Shaping a nanobody against a DUF317 protein

The target is a DUF317 domain-containing protein from Streptacidiphilus, possibly just one domain of it. Its site spans several strands and adjoining loops, mixing aromatic, small and charged residues.

Target sequence: MLTDHEATAVLDLITRRGWAVVATPDGNVHGTSPDGRIYLAWLPEDPSAWSRGIIWDLHVRPEHGPGWRQEFGPDTPSTAVAAFLAALLAPVA

Starting nanobody: QVQLVESGGGLVQAGGSLRLSCAASGFTVYTNFMYWYRQAPGKEREWVAAILPYGFGTEYADSVKGRFTISRDNAKNTVYLQMNSLKPEDTAVYYCYVYDSGDYWGQGTQVTVSA

In silico complex, binder last:
Amino acid sequence: MLTDHEATAVLDLITRRGWAVVATPDGNVHGTSPDGRIYLAWLPEDPSAWSRGIIWDLHVRPEHGPGWRQEFGPDTPSTAVAAFLAALLAPVA
Amino acid sequence: QVQLVESGGGLVQAGGSLRLSCAASGFTVYTNFMYWYRQAPGKEREWVAAILPYGFGTEYADSVKGRFTISRDNAKNTVYLQMNSLKPEDTAVYYCYVYDSGDYWGQGTQVTVSA
Repeated sequence: MLTDHEATAVLDLITRRGWAVVATPDGNVHGTSPDGRIYLAWLPEDPSAWSRGIIWDLHVRPEHGPGWRQEFGPDTPSTAVAAFLAALLAPVA
Repeated sequence: QVQLVESGGGLVQAGGSLRLSCAASGFTVYTNFMYWYRQAPGKEREWVAAILPYGFGTEYADSVKGRFTISRDNAKNTVYLQMNSLKPEDTAVYYCYVYDSGDYWGQGTQVTVSA
């Protein structure tokens, strides 16, 4: 099953970028970018996510233009998810 | 295949209440941001409220905060907007909106608040 270090690469990245990060009592984690335009959920304990085969759910809500969404399953390495986010958040300040 | 159908609009006196519904199909409401927007005659469409995925939270425009409540019923795949203490300036067509592999809008439901 998933361990804490499988999420660590992603959680460390968003923490360094100043995201608001909330762990809920059921064991899921929710992150919101400082401008509120990007939301990321890590969902190891959400039954609806499990039934859909996902563990990461990313929502992007740009100030202008359409929003979009990216999901990742439990077989996707967390380092690959982190690389995706790093590219999305470029350029780095 | 994504569809949003609003209902529950109507004519109500100032100070009254109304509940709007947005029945969704083709996607799961629980896992998405769901939004209410409104557009008064001759004005640009404005954001009213949002409900965040997975029960994480809700957000409101300042003009409706404390009077409007967004909620959802996951079993019915439906989002609601409870509108209390209605004012004539709340008169508008109310639209449900989601982004899920594209932008999807409902057809809108008219709310008219008389003095």

Numbering runs sequentially along each chain, without an antibody scheme. Nothing here has been made or tested; structures and binding effects alike are predictions. Each round edits the best design so far, the incumbent, and is compared with it.

1. Binder Tyr54 lies against target Tyr39, Ala41, Leu43, Asp46 and Asp57, hydrogen-bonding to the last, while binder Phe56 covers target Val22, His30 and Tyr39. Is there any binding benefit from Tyr54Ala with Phe56Trp? None; the pair is a large predicted liability, with no reliable pose. Alanine probably leaves a gap, and tryptophan may crowd its neighbours.

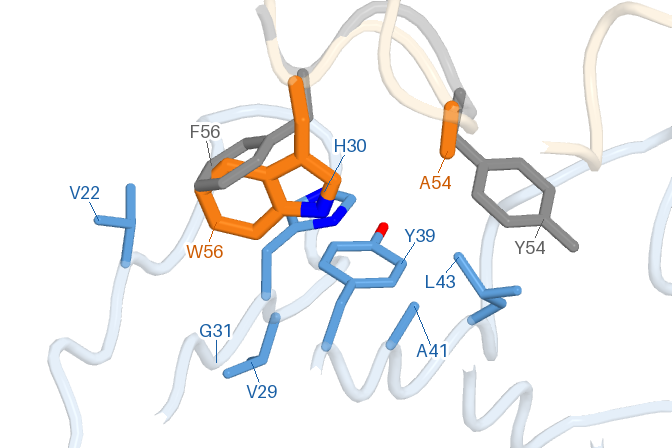
Tyr54Ala and Phe56Trp near target His30, Tyr39 and Leu43, with old side chains gray, new ones orange and target residues blue. Throughout, dashed lines are the polar contacts of just the one model drawn; the text goes by what most predictions agree on, which may be fewer bonds.

2. Is binding lower or higher after Tyr54Arg, at that same site, and Asp103Glu, where the binder grazes target Pro66 and Gly67? Higher, the prediction says. Arg54 forms a salt bridge with target Asp57, hydrogen-bonds to Tyr39 and touches Leu43; Glu103 only brushes Pro66. The pose shifts: binder Phe33 reaches target Arg37, and binder Tyr35 gains target Gly67 and a hydrogen bond to the Val60 backbone. Binder Tyr30 lets go of target Asp46 and Ser48, and binder Thr31 loses its backbone bond to target Arg69. Charge pairing is a plausible cause, though neither edit is isolated. Both are carried forward.

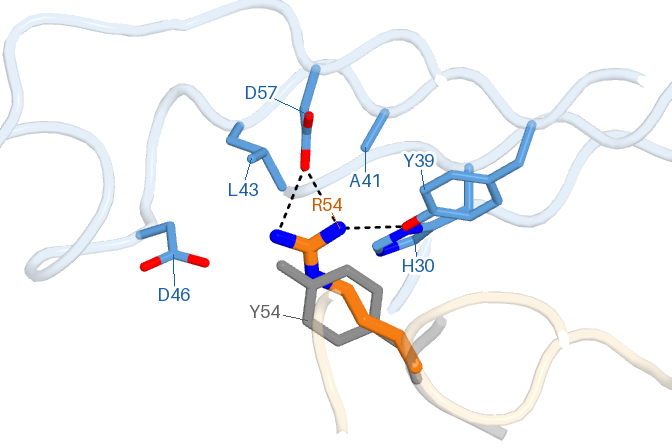
Tyr54Arg among target Tyr39, Leu43, Asp46 and Asp57.

3. Binder Tyr30 now has no lasting contact, and binder Thr31 just skims target Asp57, His59 and Arg69. Would Tyr30Arg with Thr31Gly change binding? Yes, it is modelled as much weaker, and no dependable pose emerges. Such faint contacts do not explain the drop.

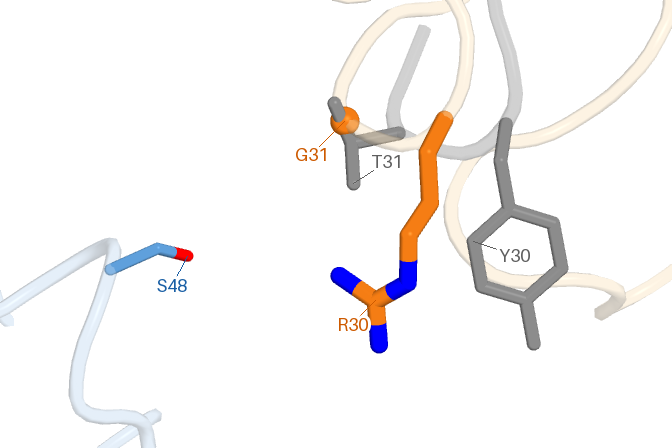
Tyr30Arg and Thr31Gly, with target Ser48.

4. Binder Phe33 rests on target Arg37 and His59, and binder Pro53 on target Tyr39 and His59. Is Phe33Leu with Pro53Val affinity-enhancing, affinity-reducing or neutral? Strongly affinity-reducing in the prediction, with the pose uncertain. Both replacements are hydrophobic, so shape may be the issue, including the backbone restraint that proline gives CDR2.

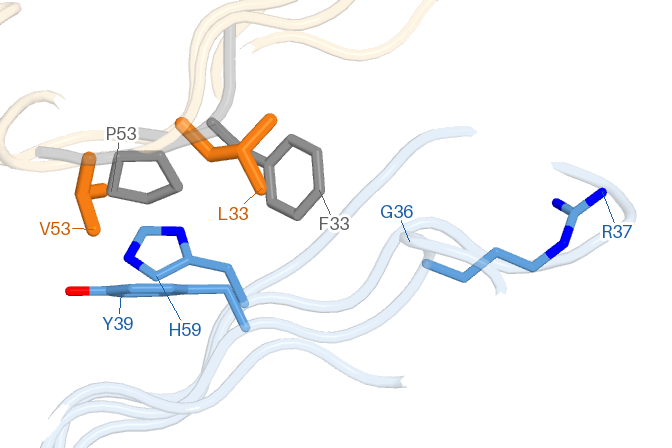
Phe33Leu and Pro53Val beside target Arg37, Tyr39 and His59.

5. Does binding benefit from Leu52Arg and Phe56Leu, where the binder's leucine meets target Thr32 and its phenylalanine meets Val22, His30 and Tyr39? No, the computed penalty is large, and the binder finds no settled position. Arginine may bring charge into a close-packed spot, while leucine lacks a flat face for the target's rings.

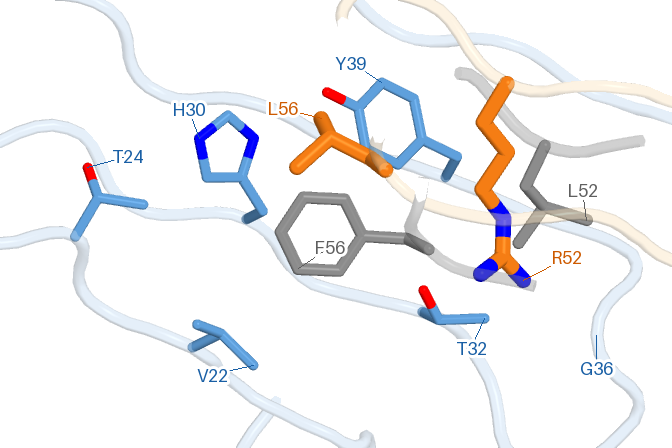
Leu52Arg and Phe56Leu near target Val22, His30, Thr32 and Tyr39.

6. Does binding fall or rise with Leu52His and Pro53Trp, replacing the binder's contacts with target Thr32 and with Tyr39 and His59, respectively? It is predicted to fall steeply, without a trustworthy pose. Two adjacent aromatic rings may be too bulky here, and proline's restraint is gone again.

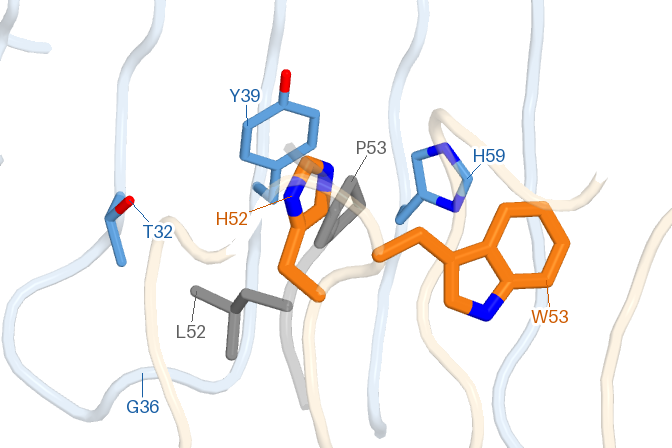
Leu52His and Pro53Trp near target Thr32, Tyr39 and His59.

7. Binder Phe33 touches target Arg37 and His59; binder Tyr35 lies on target Arg61 and Gly67 and bonds to the Val60 backbone. Would Phe33Met with Tyr35Lys bind any differently from the incumbent? Yes, far more weakly by prediction, with no clear pose. Lysine is a likely culprit, swapping a packing ring for a positive charge near target Arg61.

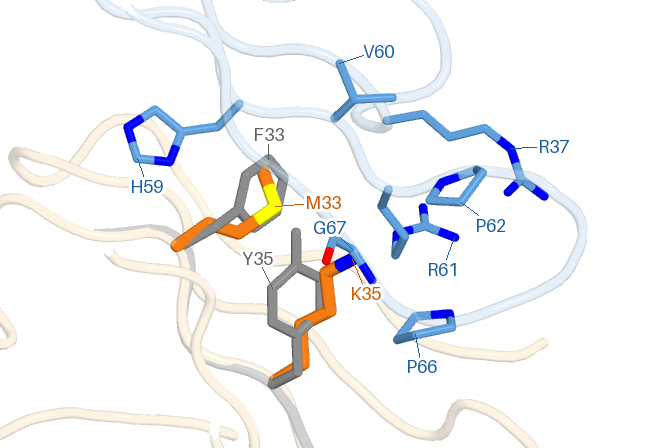
Phe33Met and Tyr35Lys near target His59, Val60, Arg61 and Gly67.

8. Binder Tyr97 covers target Pro66 and Gly67, hydrogen-bonding to the latter's backbone, and binder Tyr99 spans target Gly67, Trp68 and Arg69. How should Tyr97Phe with Tyr99Val be classed? As sharply affinity-reducing in the model, which cannot place the binder confidently. Phenylalanine lacks the hydrogen-bonding hydroxyl, and valine probably covers too little surface.

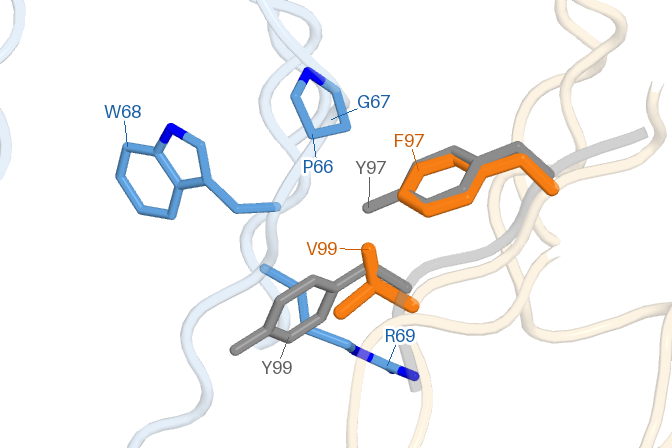
Tyr97Phe and Tyr99Val along target Pro66 to Arg69.

9. Is anything gained from Thr31Gly and Phe33Met together, given binder Thr31's light touch on target Asp57, His59 and Arg69 and binder Phe33's packing on Arg37 and His59? Yes, a large predicted benefit. Gly31 stays marginal, while Met33 keeps target His59 and gives up Arg37. The contacts do not explain the gain, though a more pliable CDR1 might seat better. Both edits are kept. Each also appears in a losing pair, in rounds 3 and 7, which casts suspicion on Tyr30Arg and Tyr35Lys, unless these two help only together.

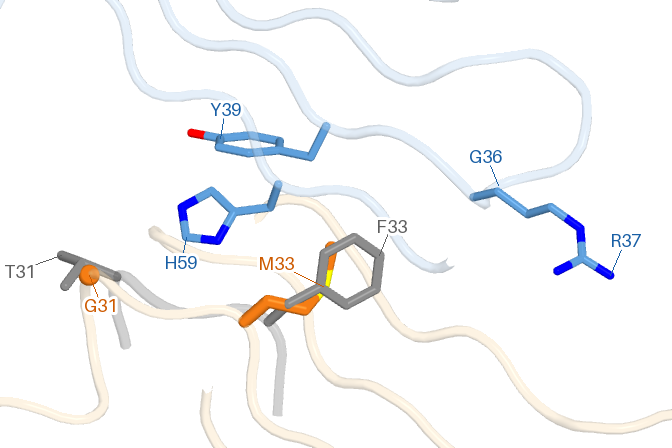
Thr31Gly and Phe33Met, with target Arg37, Tyr39 and His59.

10. Binder Pro53 still sits on target Tyr39 and His59, and binder Phe56 on target Val22, His30 and Tyr39. Is binding lower or higher after Pro53Thr with Phe56Gln? Much lower, as computed, and the pose is unresolved. Polar side chains probably serve poorly where nonpolar rings pack around target Tyr39.

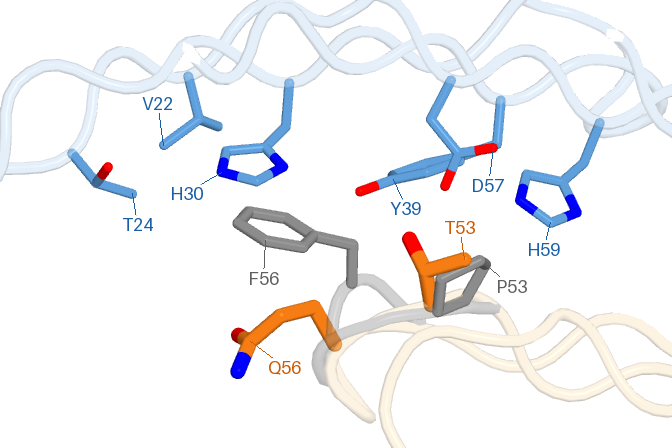
Pro53Thr and Phe56Gln near target Val22, His30, Tyr39 and His59.

11. Would Tyr99Gln and Glu103Tyr alter binding, when binder Tyr99 lies along target Gly67, Trp68 and Arg69 and binder Glu103 touches Pro66? Yes, it is expected to weaken. Gln99 retains target Trp68 and hydrogen-bonds to the Arg69 backbone but loses Gly67; Tyr103 merely grazes Pro66, Gly67 and Trp68. The new bond apparently does not repay the lost packing.

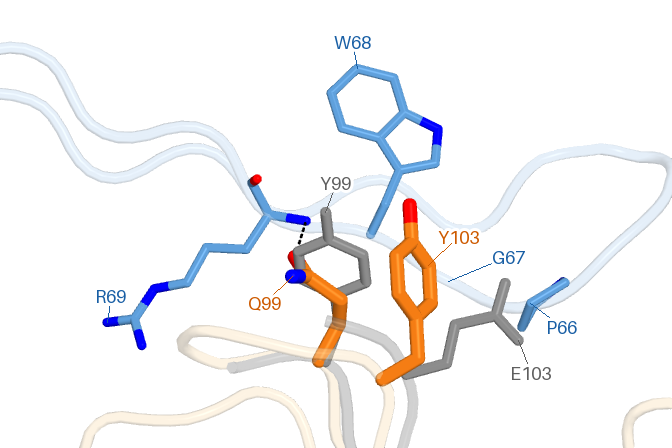
Tyr99Gln and Glu103Tyr beside target Pro66 to Arg69.

12. Binder Tyr97 and Tyr99 together cover target Pro66 through Arg69, with Tyr97 bonded to the Gly67 backbone. Is Tyr97Ile with Tyr99Thr enhancing, reducing or neutral for affinity? Heavily reducing, by prediction, and no convincing pose remains. Short, branched side chains probably cannot lie along this stretch as tyrosines do.

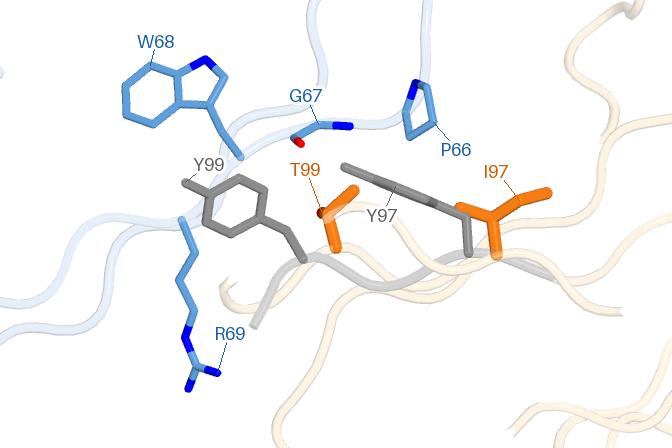
Tyr97Ile and Tyr99Thr facing target Pro66, Gly67, Trp68 and Arg69.

13. Binder Arg54 bonds to target Tyr39 and pairs with Asp57, although the like charge of target Arg69 is close; binder Tyr99 packs against Gly67 through Arg69. Do Arg54Tyr and Tyr99Phe bring any benefit? None; they are a major modelled liability and leave the pose in doubt. Losing the salt bridge may matter, but the starting design docks with Tyr54, so the missing hydroxyl at 99 or the other accumulated edits may contribute.

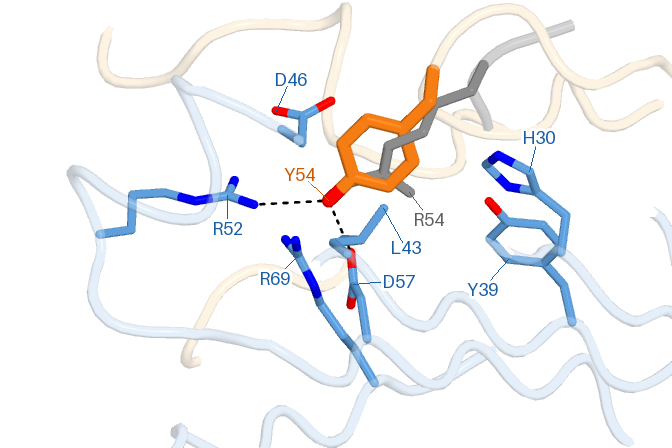
Arg54Tyr near target Tyr39, Asp46, Asp57 and Arg69.

14. Binder Tyr35 rests on target Arg61 and Gly67, and binder Tyr97 on target Pro66 and Gly67, with its bond to that backbone. Which way does binding move after Tyr35His with Tyr97Asn? Far lower, in the prediction. His35 keeps only target Arg61, and Asn97 holds nothing steadily. In the binder's framework, Tyr37 also loses its hydrogen bond to the target Gly67 backbone, and Trp105 leaves Pro66. The smaller side chains seem to loosen the whole grip on this loop.

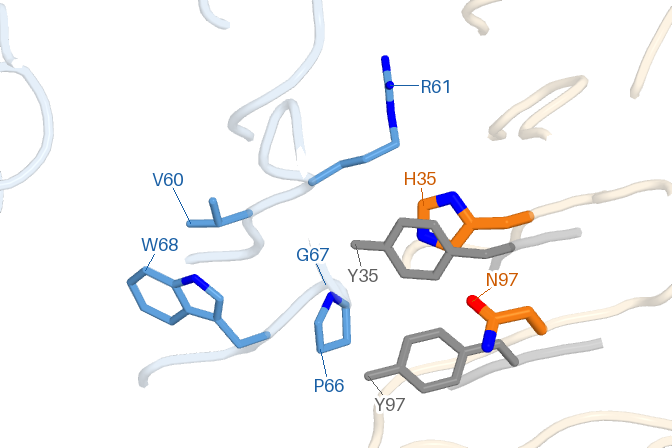
Tyr35His and Tyr97Asn near target Arg61, Pro66 and Gly67.

15. With binder Tyr35 on target Arg61 and Gly67, and binder Leu52 now on target Tyr39, would Tyr35Leu plus Leu52Tyr bind differently? Yes, predicted binding is much weaker. Tyr52 touches target Thr32, Gly36 and Tyr39 and hydrogen-bonds to the Gly36 and Arg37 backbones, while Leu35 keeps only Arg61. Losing Gly67 may outweigh those additions, or the larger Tyr52 may strain the fit.

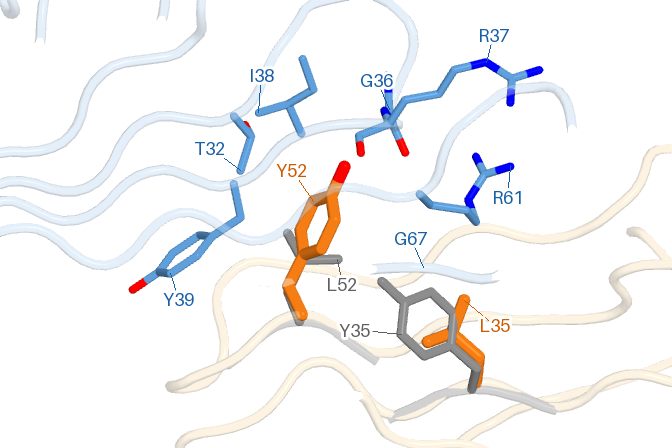
Tyr35Leu and Leu52Tyr with target Gly36, Arg37, Tyr39, Arg61 and Gly67.

16. Binder Asn32 hydrogen-bonds to target Arg69, and binder Pro53 nestles against target Tyr39 and His59. Where does Asn32Ala with Pro53Leu belong: enhancing, reducing or neutral? It is computed to reduce affinity greatly, with no credible pose. Alanine cannot make the side-chain bond, and leucine may disturb the turn that proline sets.

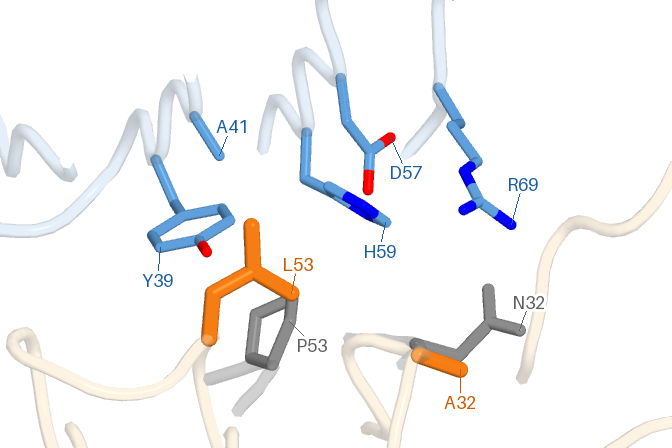
Asn32Ala and Pro53Leu near target Tyr39, His59 and Arg69.

The overall best design comes from round 9 and carries Thr31Gly, Phe33Met, Tyr54Arg and Asp103Glu. It is predicted to bind far better than the start, with a confidently modelled interface.

Final sequence: QVQLVESGGGLVQAGGSLRLSCAASGFTVYGNMMYWYRQAPGKEREWVAAILPRGFGTEYADSVKGRFTISRDNAKNTVYLQMNSLKPEDTAVYYCYVYDSGEYWGQGTQVTVSA

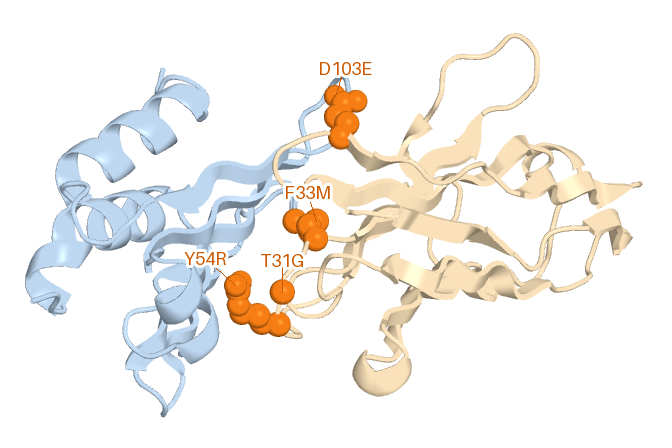
The final complex, with the target pale blue, the binder pale orange and side chains that differ from the start as orange spheres.

What does this target want from a binder? Because every edit comes in a pair, individual preferences are inferences. On the strands, the predictions favor binder Leu52, Pro53 and Phe56 packed around target Tyr39, a positive Arg54 facing target Asp57, and a flexible Met33 on target His59, accompanied by Gly31.

Along target Pro66 to Arg69, they favor tyrosines at binder 35, 97 and 99, whose flat rings can lie close to the glycine-containing backbone. Binder Tyr37, Glu103 and Trp105 support that patch, while binder Asn32 and Asp100 give target Arg69 a hydrogen bond and a salt bridge.

The predictions argue against shrinking those tyrosines, replacing binder Pro53 or Phe56, introducing positive charge at binder 30, 35 or 52, and trading established packing for extra hydrogen bonds.